# A minibinder at the surface of Rpo4

## The starting interface

The starting design is an 80-residue minibinder that lays one edge of its β-sheet alongside a target strand and rests the face of that sheet on neighbouring helices. Its target is Rpo4, a subunit of the DNA-directed RNA polymerase of Methanobacteriales. None of these binders has been made or assayed, and all structures and binding effects are predictions.

Target sequence: MIGKKIIESEPIQSVKVKEALEEFSQENELNYEQNITLNHLSRFKRYSVEDSEKIISELKDKIGLRHKVAVRIVDLIPQDLSDLRLIFAKEATHIEKEQMEDILEILDQYTIIE

Starting binder sequence: GEEEALEIVKEALEELEEEDDEFRLFRSENLTLFVSFDFGILFAKDKNGKPLLIVGSLLGLSPEEIKKKIIEAFKEFLSQ

Predicted structure:
């Protein structure tokens, strides 16, 4: 009955969750499970929050990818066509080789942080 | 108010079970939630983006156990 209160739902990139947890930790002591989560999210190479949002927008606007696929790309950080083919095989998304090359060119414009 | 916020959390958890995302965002008028079953976490923010609450779970819990823990933690937070 009240379930109409959610306005939007969507997948989000893991670096935004890391950022939110770090902001929370500035004013609060993290418990054991929260520290495990932050440590896990900190071990992976990621784009910055700002860059990940730019990449997602470019992938959606210039390539036409669905939001879910764009988020998966920024989280998985494909290095070559082989990586992209695995991603698209799981997403049931038709994609041309030229589009995959354009995706890699977009990603090359941004720096990965550790 | 608080009962509406709790229903939003319950609705978000039900939707998350249908999706395969690692993290999913849910937005309402006054509340934004980041939720993951893989990490057993709910992160809540107010309408201004300020973090309110993070709920974690123990590894190895079933989805039903994770949902119960998240709901209980959120109820406790709202009662402050």
């Amino acid at each position: 009955m009240i379930g109409k209160k959610i306005i939007e739902s969507e997948p989000i990139q893991s670096v935004k969750v890391k950022e939110a947890l770090e902001e929370f930790s500035q004013e609060n002591e993290l418990n054991y499970e929260q520290n495990i989560t932050l440590n896990h999210l900190s071990r992976f190479k990621r784009y910055s929050v700002e860059d990940s949002e730019k990449i997602i927008s470019e992938l959606k606007d210039k390539i036409g990818l669905r939001h879910k696929v764009a988020v998966r790309i920024v989280d998985l950080i494909p290095q070559d066509l082989s990586d992209l083919r695995l991603i698209f095989a799981k997403e049931a998304t038709h994609i041309e080789k030229e589009q995959m090359e354009d995706i890699l060119e977009i990603l090359d414009q941004y720096t990965i942080i550790e | 108010g608080e009962e509406e916020a709790l229903e939003i959390v319950k609705e978000a958890l039900e939707e998350l079970e249908e999706e395969d995302d690692e993290f999913r965002l849910f937005r309402s008028e006054n509340l934004t939630l980041f939720v993951s079953f893989d990490f057993g976490i709910l992160f809540a923010k107010d309408k201004n983006g300020k973090p309110l609450l993070i709920v974690g779970s123990l590894l190895g819990l079933s989805p039903e156990e994770i949902k119960k823990k998240i709901i209980e933690a959120f109820k406790e937070f709202l009662s402050q």

Binder Phe23, Leu25 and Arg27 form backbone hydrogen bonds along the target segment from Ile7 to Ile12, and the binder's first helix lies against target Lys5 and Ile6. An acidic binder loop presents Asp20 and Asp21 to the basic patch of target Lys68 and Arg72. Binder Phe34, Phe43, Pro51 and Ile54 cover a hydrophobic surface that includes target Ala20, Leu21 and Phe24.

## The acidic loop and the interface rim

The first step, Asp21→Glu, lengthens a binder residue that rests against target Pro11 and forms a salt bridge with target Lys68. The net prediction is poorer binding, so the starting design remains the parent sequence, the best so far and the basis for the next mutation. The variant cannot be placed reliably on the target. Since the charge is conserved, the extra methylene probably moves the carboxylate out of position.

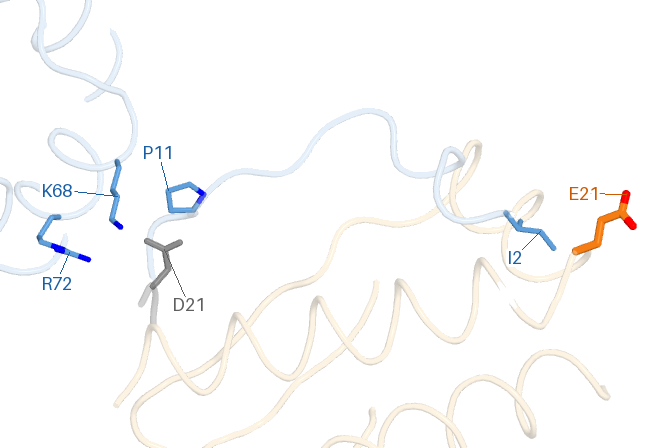
Asp21→Glu, overlaid on the parent's pose, with the old side chain in gray, the new one in orange, and target Ile2, Pro11, Lys68 and Arg72 in blue. Here and below, any dashes link polar atoms that lie close in one sampled model; the text counts only contacts that most of the models share.

Ser57→Lys puts a positive charge on the binder's fourth strand, where serine only grazes target Glu33. As a result, predicted affinity is neither gained nor lost, and serine stays. The lysine brushes target Glu33, Ile36 and Thr37 without forming a salt bridge, suggesting that a nearby opposite charge is not enough.

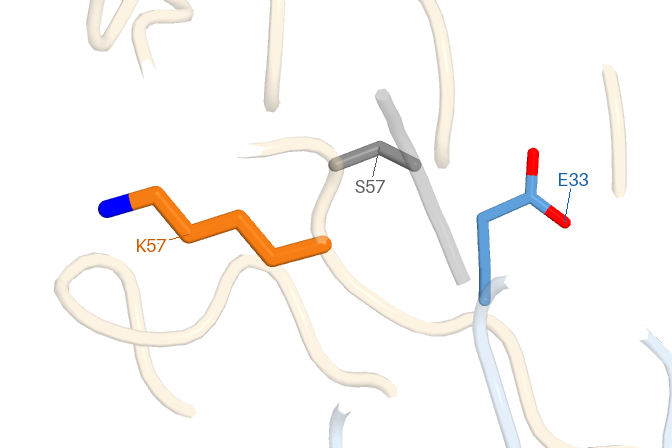
Ser57→Lys beside target Glu33.

Ile8→Met alters a residue of the binder's first helix that leans on target Lys5. The variant's computed affinity falls behind that of the parent sequence, and isoleucine is retained. No dependable binding geometry emerges, but flexible methionine may cover the lysine's aliphatic stem less snugly than branched isoleucine.

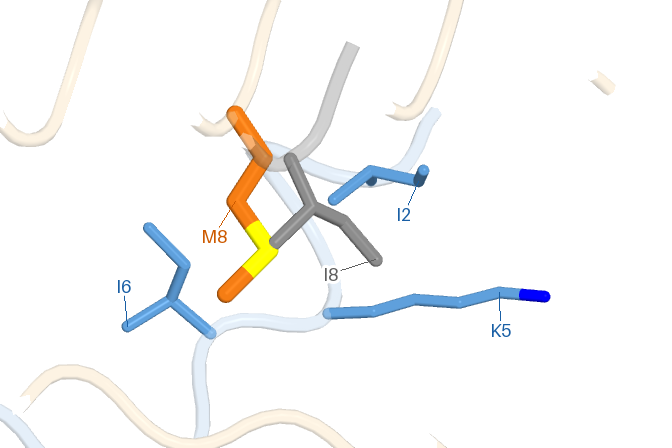
Ile8→Met with target Ile2, Lys5 and Ile6.

## The edge strand and the contact loops

Phe26→His changes a ring on the binder's first strand that lies against target Ile6 and Ser9. The prediction is much poorer binding, and the mutation is discarded. The bound arrangement becomes uncertain. A smaller, more polar ring plausibly offers less hydrophobic contact beside the paired strands.

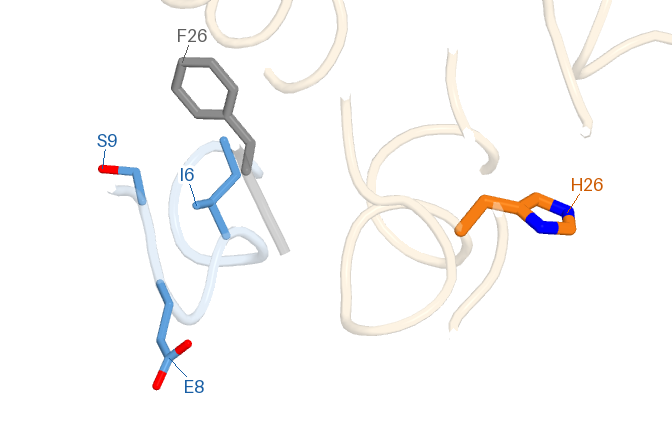
Phe26→His, overlaid on the parent's pose, with target Ile6, Glu8 and Ser9.

Asp21→Ile makes the binder's partner for target Pro11 and Lys68 hydrophobic. Predicted affinity is lost as a result, and aspartate is kept. The new contacts cannot be assigned with confidence, but isoleucine cannot form a salt bridge, and any contact with the proline apparently fails to compensate.

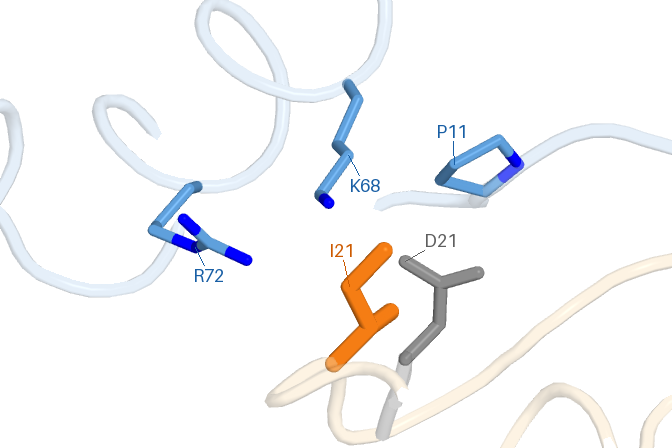
Asp21→Ile near target Pro11, Lys68 and Arg72.

Phe26→Tyr adds a hydroxyl to the binder ring that meets target Ile6 and Ser9. Set against the parent sequence, the variant comes out behind in modelled affinity and is dropped. Its placement is unresolved. The penalty is smaller than for histidine, perhaps because the six-membered ring survives, even though the site accommodates the hydroxyl poorly.

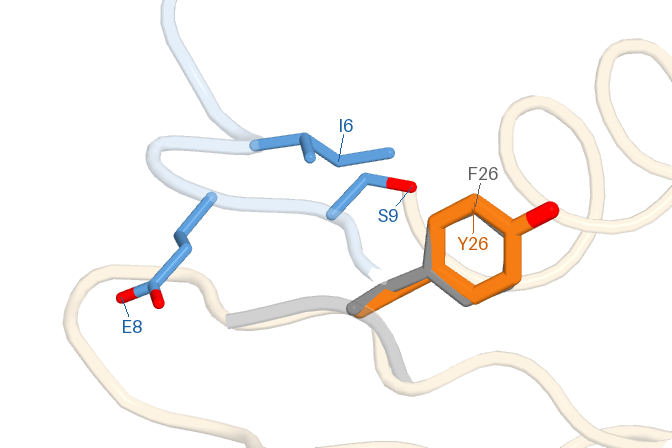
Phe26→Tyr with target Ile6, Glu8 and Ser9.

Phe39→Asn substitutes a small amide for a binder loop residue that contacts target Thr37 and His40. The computed verdict is far weaker binding, so phenylalanine remains. No trustworthy model of the complex results. The likely cause is the loss of a broad nonpolar face that holds the loop against the target helix.

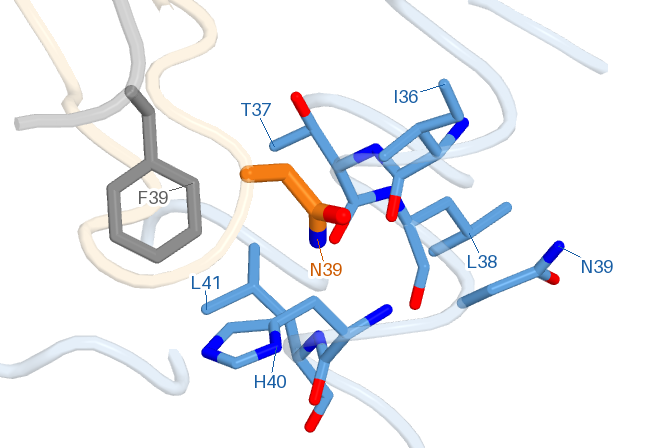
Phe39→Asn, overlaid on the parent's pose, with the target stretch from Ile36 to Leu41.

Asp21→Tyr introduces an aromatic ring where the binder touches target Pro11 and pairs with Lys68. The mutation costs predicted affinity and is not carried forward. Again the binder has no well-defined position. With glutamate, isoleucine and tyrosine all disfavoured, the site appears to need both a negative charge and a short reach.

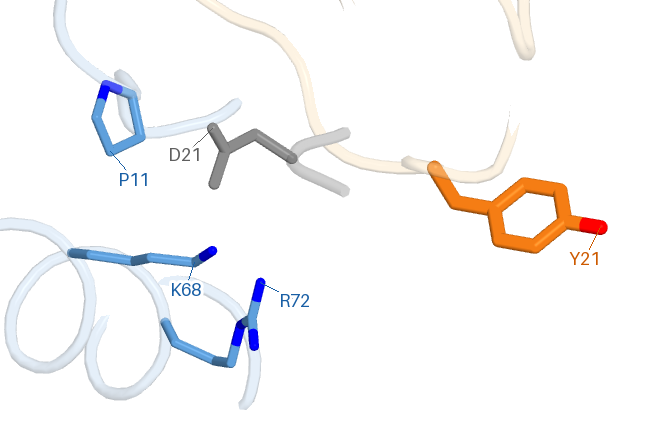
Asp21→Tyr, overlaid on the parent's pose, near target Pro11, Lys68 and Arg72.

## Across the β-sheet

Gly56→Ala adds a methyl group to the binder's fourth strand, at a position that scarcely reaches target Glu33. The variant comes out ahead in predicted affinity and becomes the parent sequence. Ala56 sits against target Glu33 and Gln34, while binder Phe39 gains contacts with target Leu41 and Phe44. The methyl probably fills a small gap, and replacing glycine may also steady the strand.

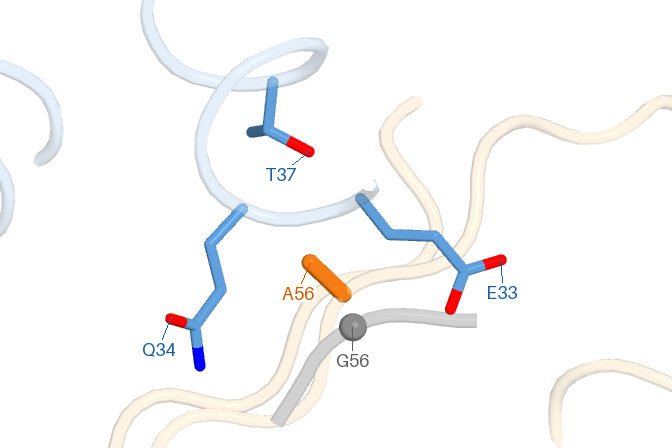
Gly56→Ala with target Glu33, Gln34 and Thr37.

Leu25→Val shortens a binder residue that touches target Ile12 and shares a backbone hydrogen bond with target Glu10. On balance, predicted binding is about the same, and leucine is retained. Valine preserves both interactions and adds contact with Glu10, although binder Phe39 loses touch with target Phe44. Either aliphatic side chain seems able to support the strand pairing.

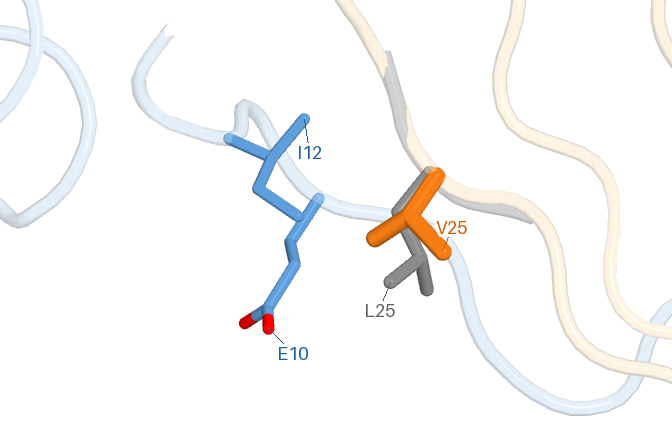
Leu25→Val beside target Glu10 and Ile12.

Leu52→Thr changes a residue of the binder's fourth strand that has no persistent contact with the target. The result is a large loss of predicted affinity, and the parent sequence stands. Threonine does not engage the target either, but binder Phe39 loses target Phe44, and a salt bridge from binder Lys69 to target Glu33 disappears. The effect is presumably indirect, with leucine supporting the fold that positions other side chains.

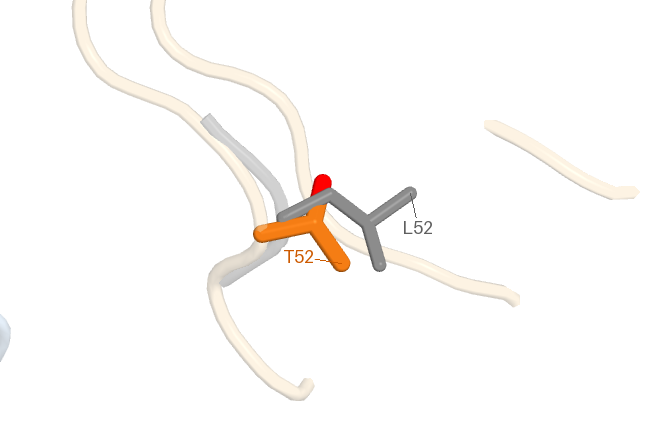
Leu52→Thr in the binder, with no target residue near enough to be drawn.

## From the acidic loop into the edge strand

Glu19→Asp shortens a binder loop residue in glancing contact with target Lys68. The variant trails the parent sequence in computed affinity and is set aside. Asp19 makes no lasting target contact, binder Asp21 loses its salt bridge to Lys68, and binder Phe39 parts from target Phe44. A new hydrogen bond between binder Ser57 and target Glu33 seems insufficient to offset what may be a shift in the acidic loop.

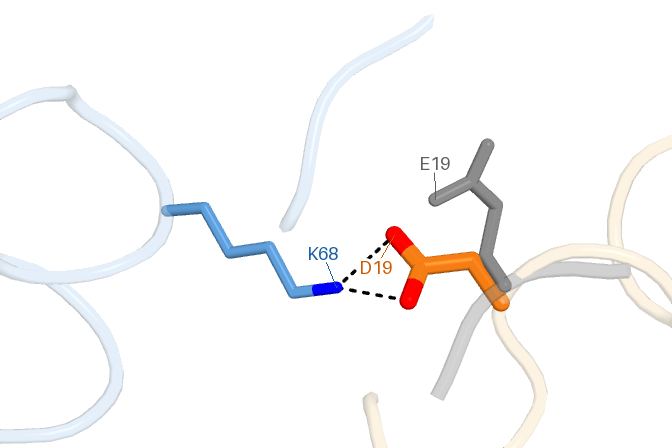
Glu19→Asp near target Lys68.

Glu22→Thr removes a negative charge on the binder that lies close to the similarly charged target Asp75. The overall prediction is weaker binding, so glutamate stays. Threonine makes only marginal contact with Asp75. Relieving the repulsion might have been expected to help, and the contacts do not explain the result.

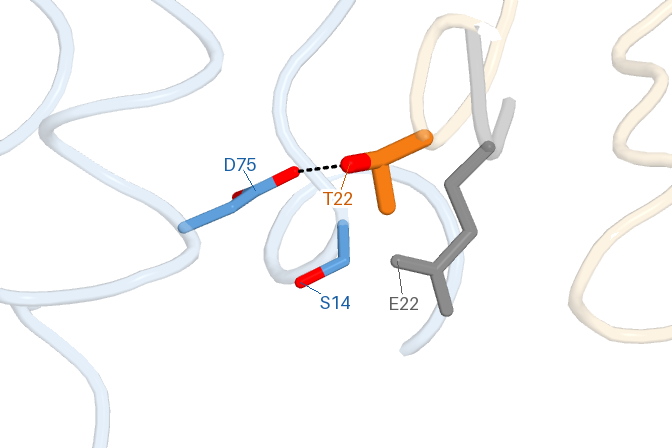
Glu22→Thr with target Ser14 and Asp75.

Phe26→Trp enlarges the binder ring lying on target Ile6 and Ser9. Predicted affinity falls sharply in consequence, and the mutation is rejected. No convincing bound arrangement is found, possibly because the indole is too bulky. Taken together, histidine, tyrosine and tryptophan suggest that this site selects for phenylalanine's size and nonpolar character, beyond aromaticity alone.

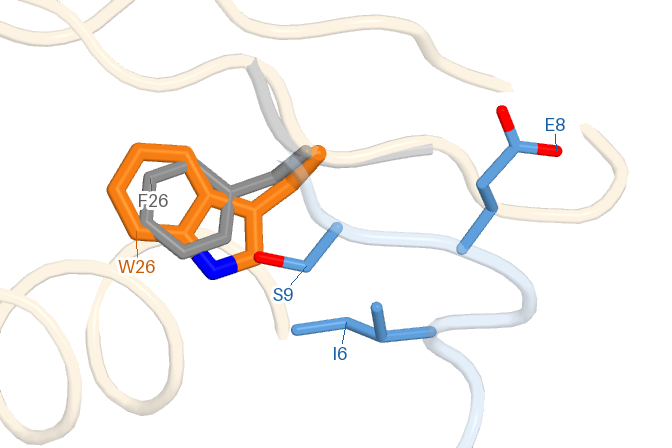
Phe26→Trp with target Ile6, Glu8 and Ser9.

Arg27→His replaces a binder residue whose backbone bonds to target Ile7 and Glu8, and whose side chain lies along Glu8 in a salt bridge. In modelled affinity the variant ends far behind the parent sequence, which keeps arginine. The new geometry is uncertain. Histidine is shorter and mostly neutral, so it probably forfeits the ion pair that secures this end of the strand.

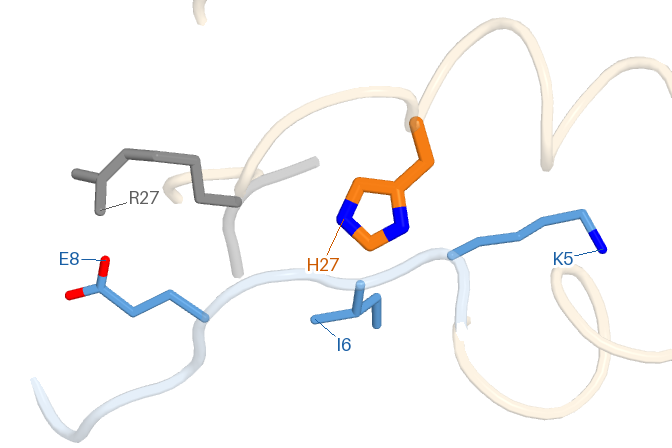
Arg27→His, overlaid on the parent's pose, with target Lys5, Ile6 and Glu8.

## The loops along the target helix

Phe39→His puts a polar ring in the binder loop where phenylalanine now meets target His40, Leu41 and Phe44. The outcome is poorer predicted binding, and the parent sequence is unchanged. Histidine hydrogen-bonds to His40 and still touches it and Phe44, but loses Leu41, while binder Asp21 loses contact with target Pro11. Considered with the larger penalty for asparagine, this suggests that a ring helps and a hydrophobic ring helps most.

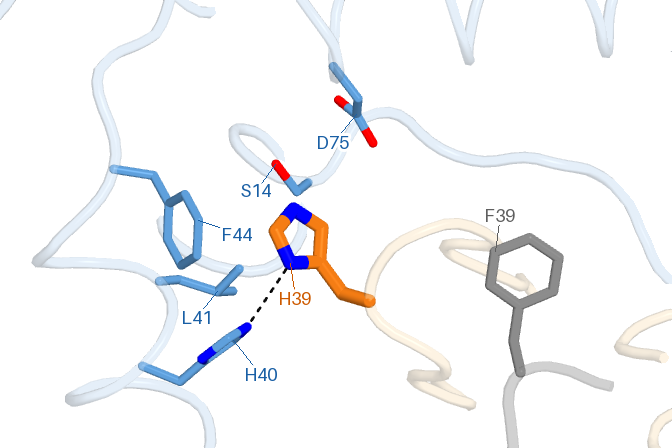
Phe39→His, with the parent binder overlaid on the new pose, among target Ser14, His40, Leu41, Phe44 and Asp75.

Leu58→Arg places a long, basic side chain in a binder loop where leucine lightly brushes target Glu33 and Ile36. As a result, considerable predicted affinity is gained, and the variant becomes the parent sequence. Arginine itself only skims Glu33, but binder Leu59 now rests on target Ile36, and binder Arg24 gains a hydrogen bond to the backbone of target Ser9. Attraction to Glu33 and a subtle reseating of the binder may both contribute, although arginine's own contacts do not account for so large an effect.

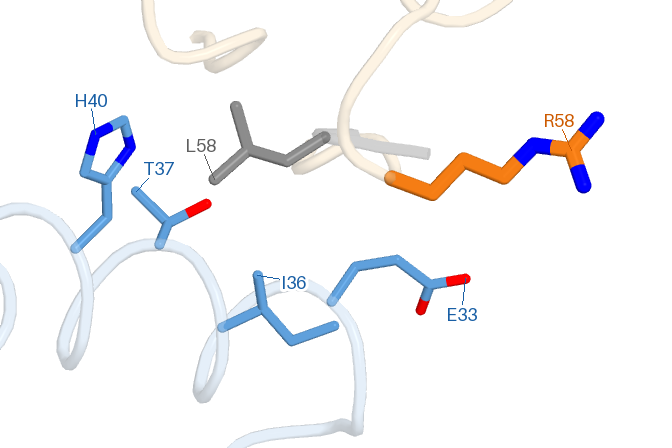
Leu58→Arg with target Glu33, Ile36, Thr37 and His40.

## The interface as a whole

The best design carries Gly56→Ala and Leu58→Arg. Its interface is modelled with confidence, and it is predicted to bind far better than the starting design.

Final binder sequence: GEEEALEIVKEALEELEEEDDEFRLFRSENLTLFVSFDFGILFAKDKNGKPLLIVASRLGLSPEEIKKKIIEAFKEFLSQ

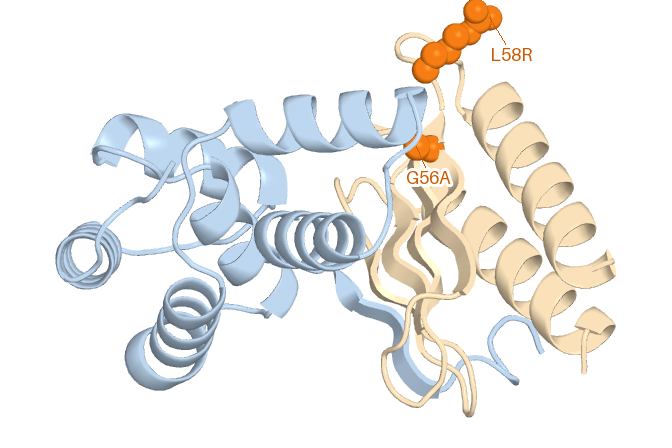
The final complex, with the target in pale blue, the binder in pale orange, and the side chains of binder Ala56 and Arg58 as orange spheres.

The predictions favour a binder that pairs its backbone with target residues Ile7 to Ile12 and supports that pairing with well-fitted side chains. On the binder, this means phenylalanine at position 26, arginine at 27 opposite target Glu8, leucine or valine at 25, and isoleucine in preference to methionine at 8. Beyond the strand, they favour a short acid at binder position 21 for target Lys68, and a hydrophobic ring at 39 for target His40, Leu41 and Phe44. Binder Phe23, Phe34, Phe43 and Ile54 cover the hydrophobic helical surface in both the starting and final models, although no step varies them.

The predicted gains arise near target Glu33, from alanine at binder position 56 and arginine at 58, whereas lysine at 57 makes little difference. The predictions argue against polar or larger rings at binder position 26, polar replacements at 39, and lengthening or neutralizing Asp21. They also favour keeping binder Glu19, Glu22 and Leu52, whose contacts alone would make them look dispensable.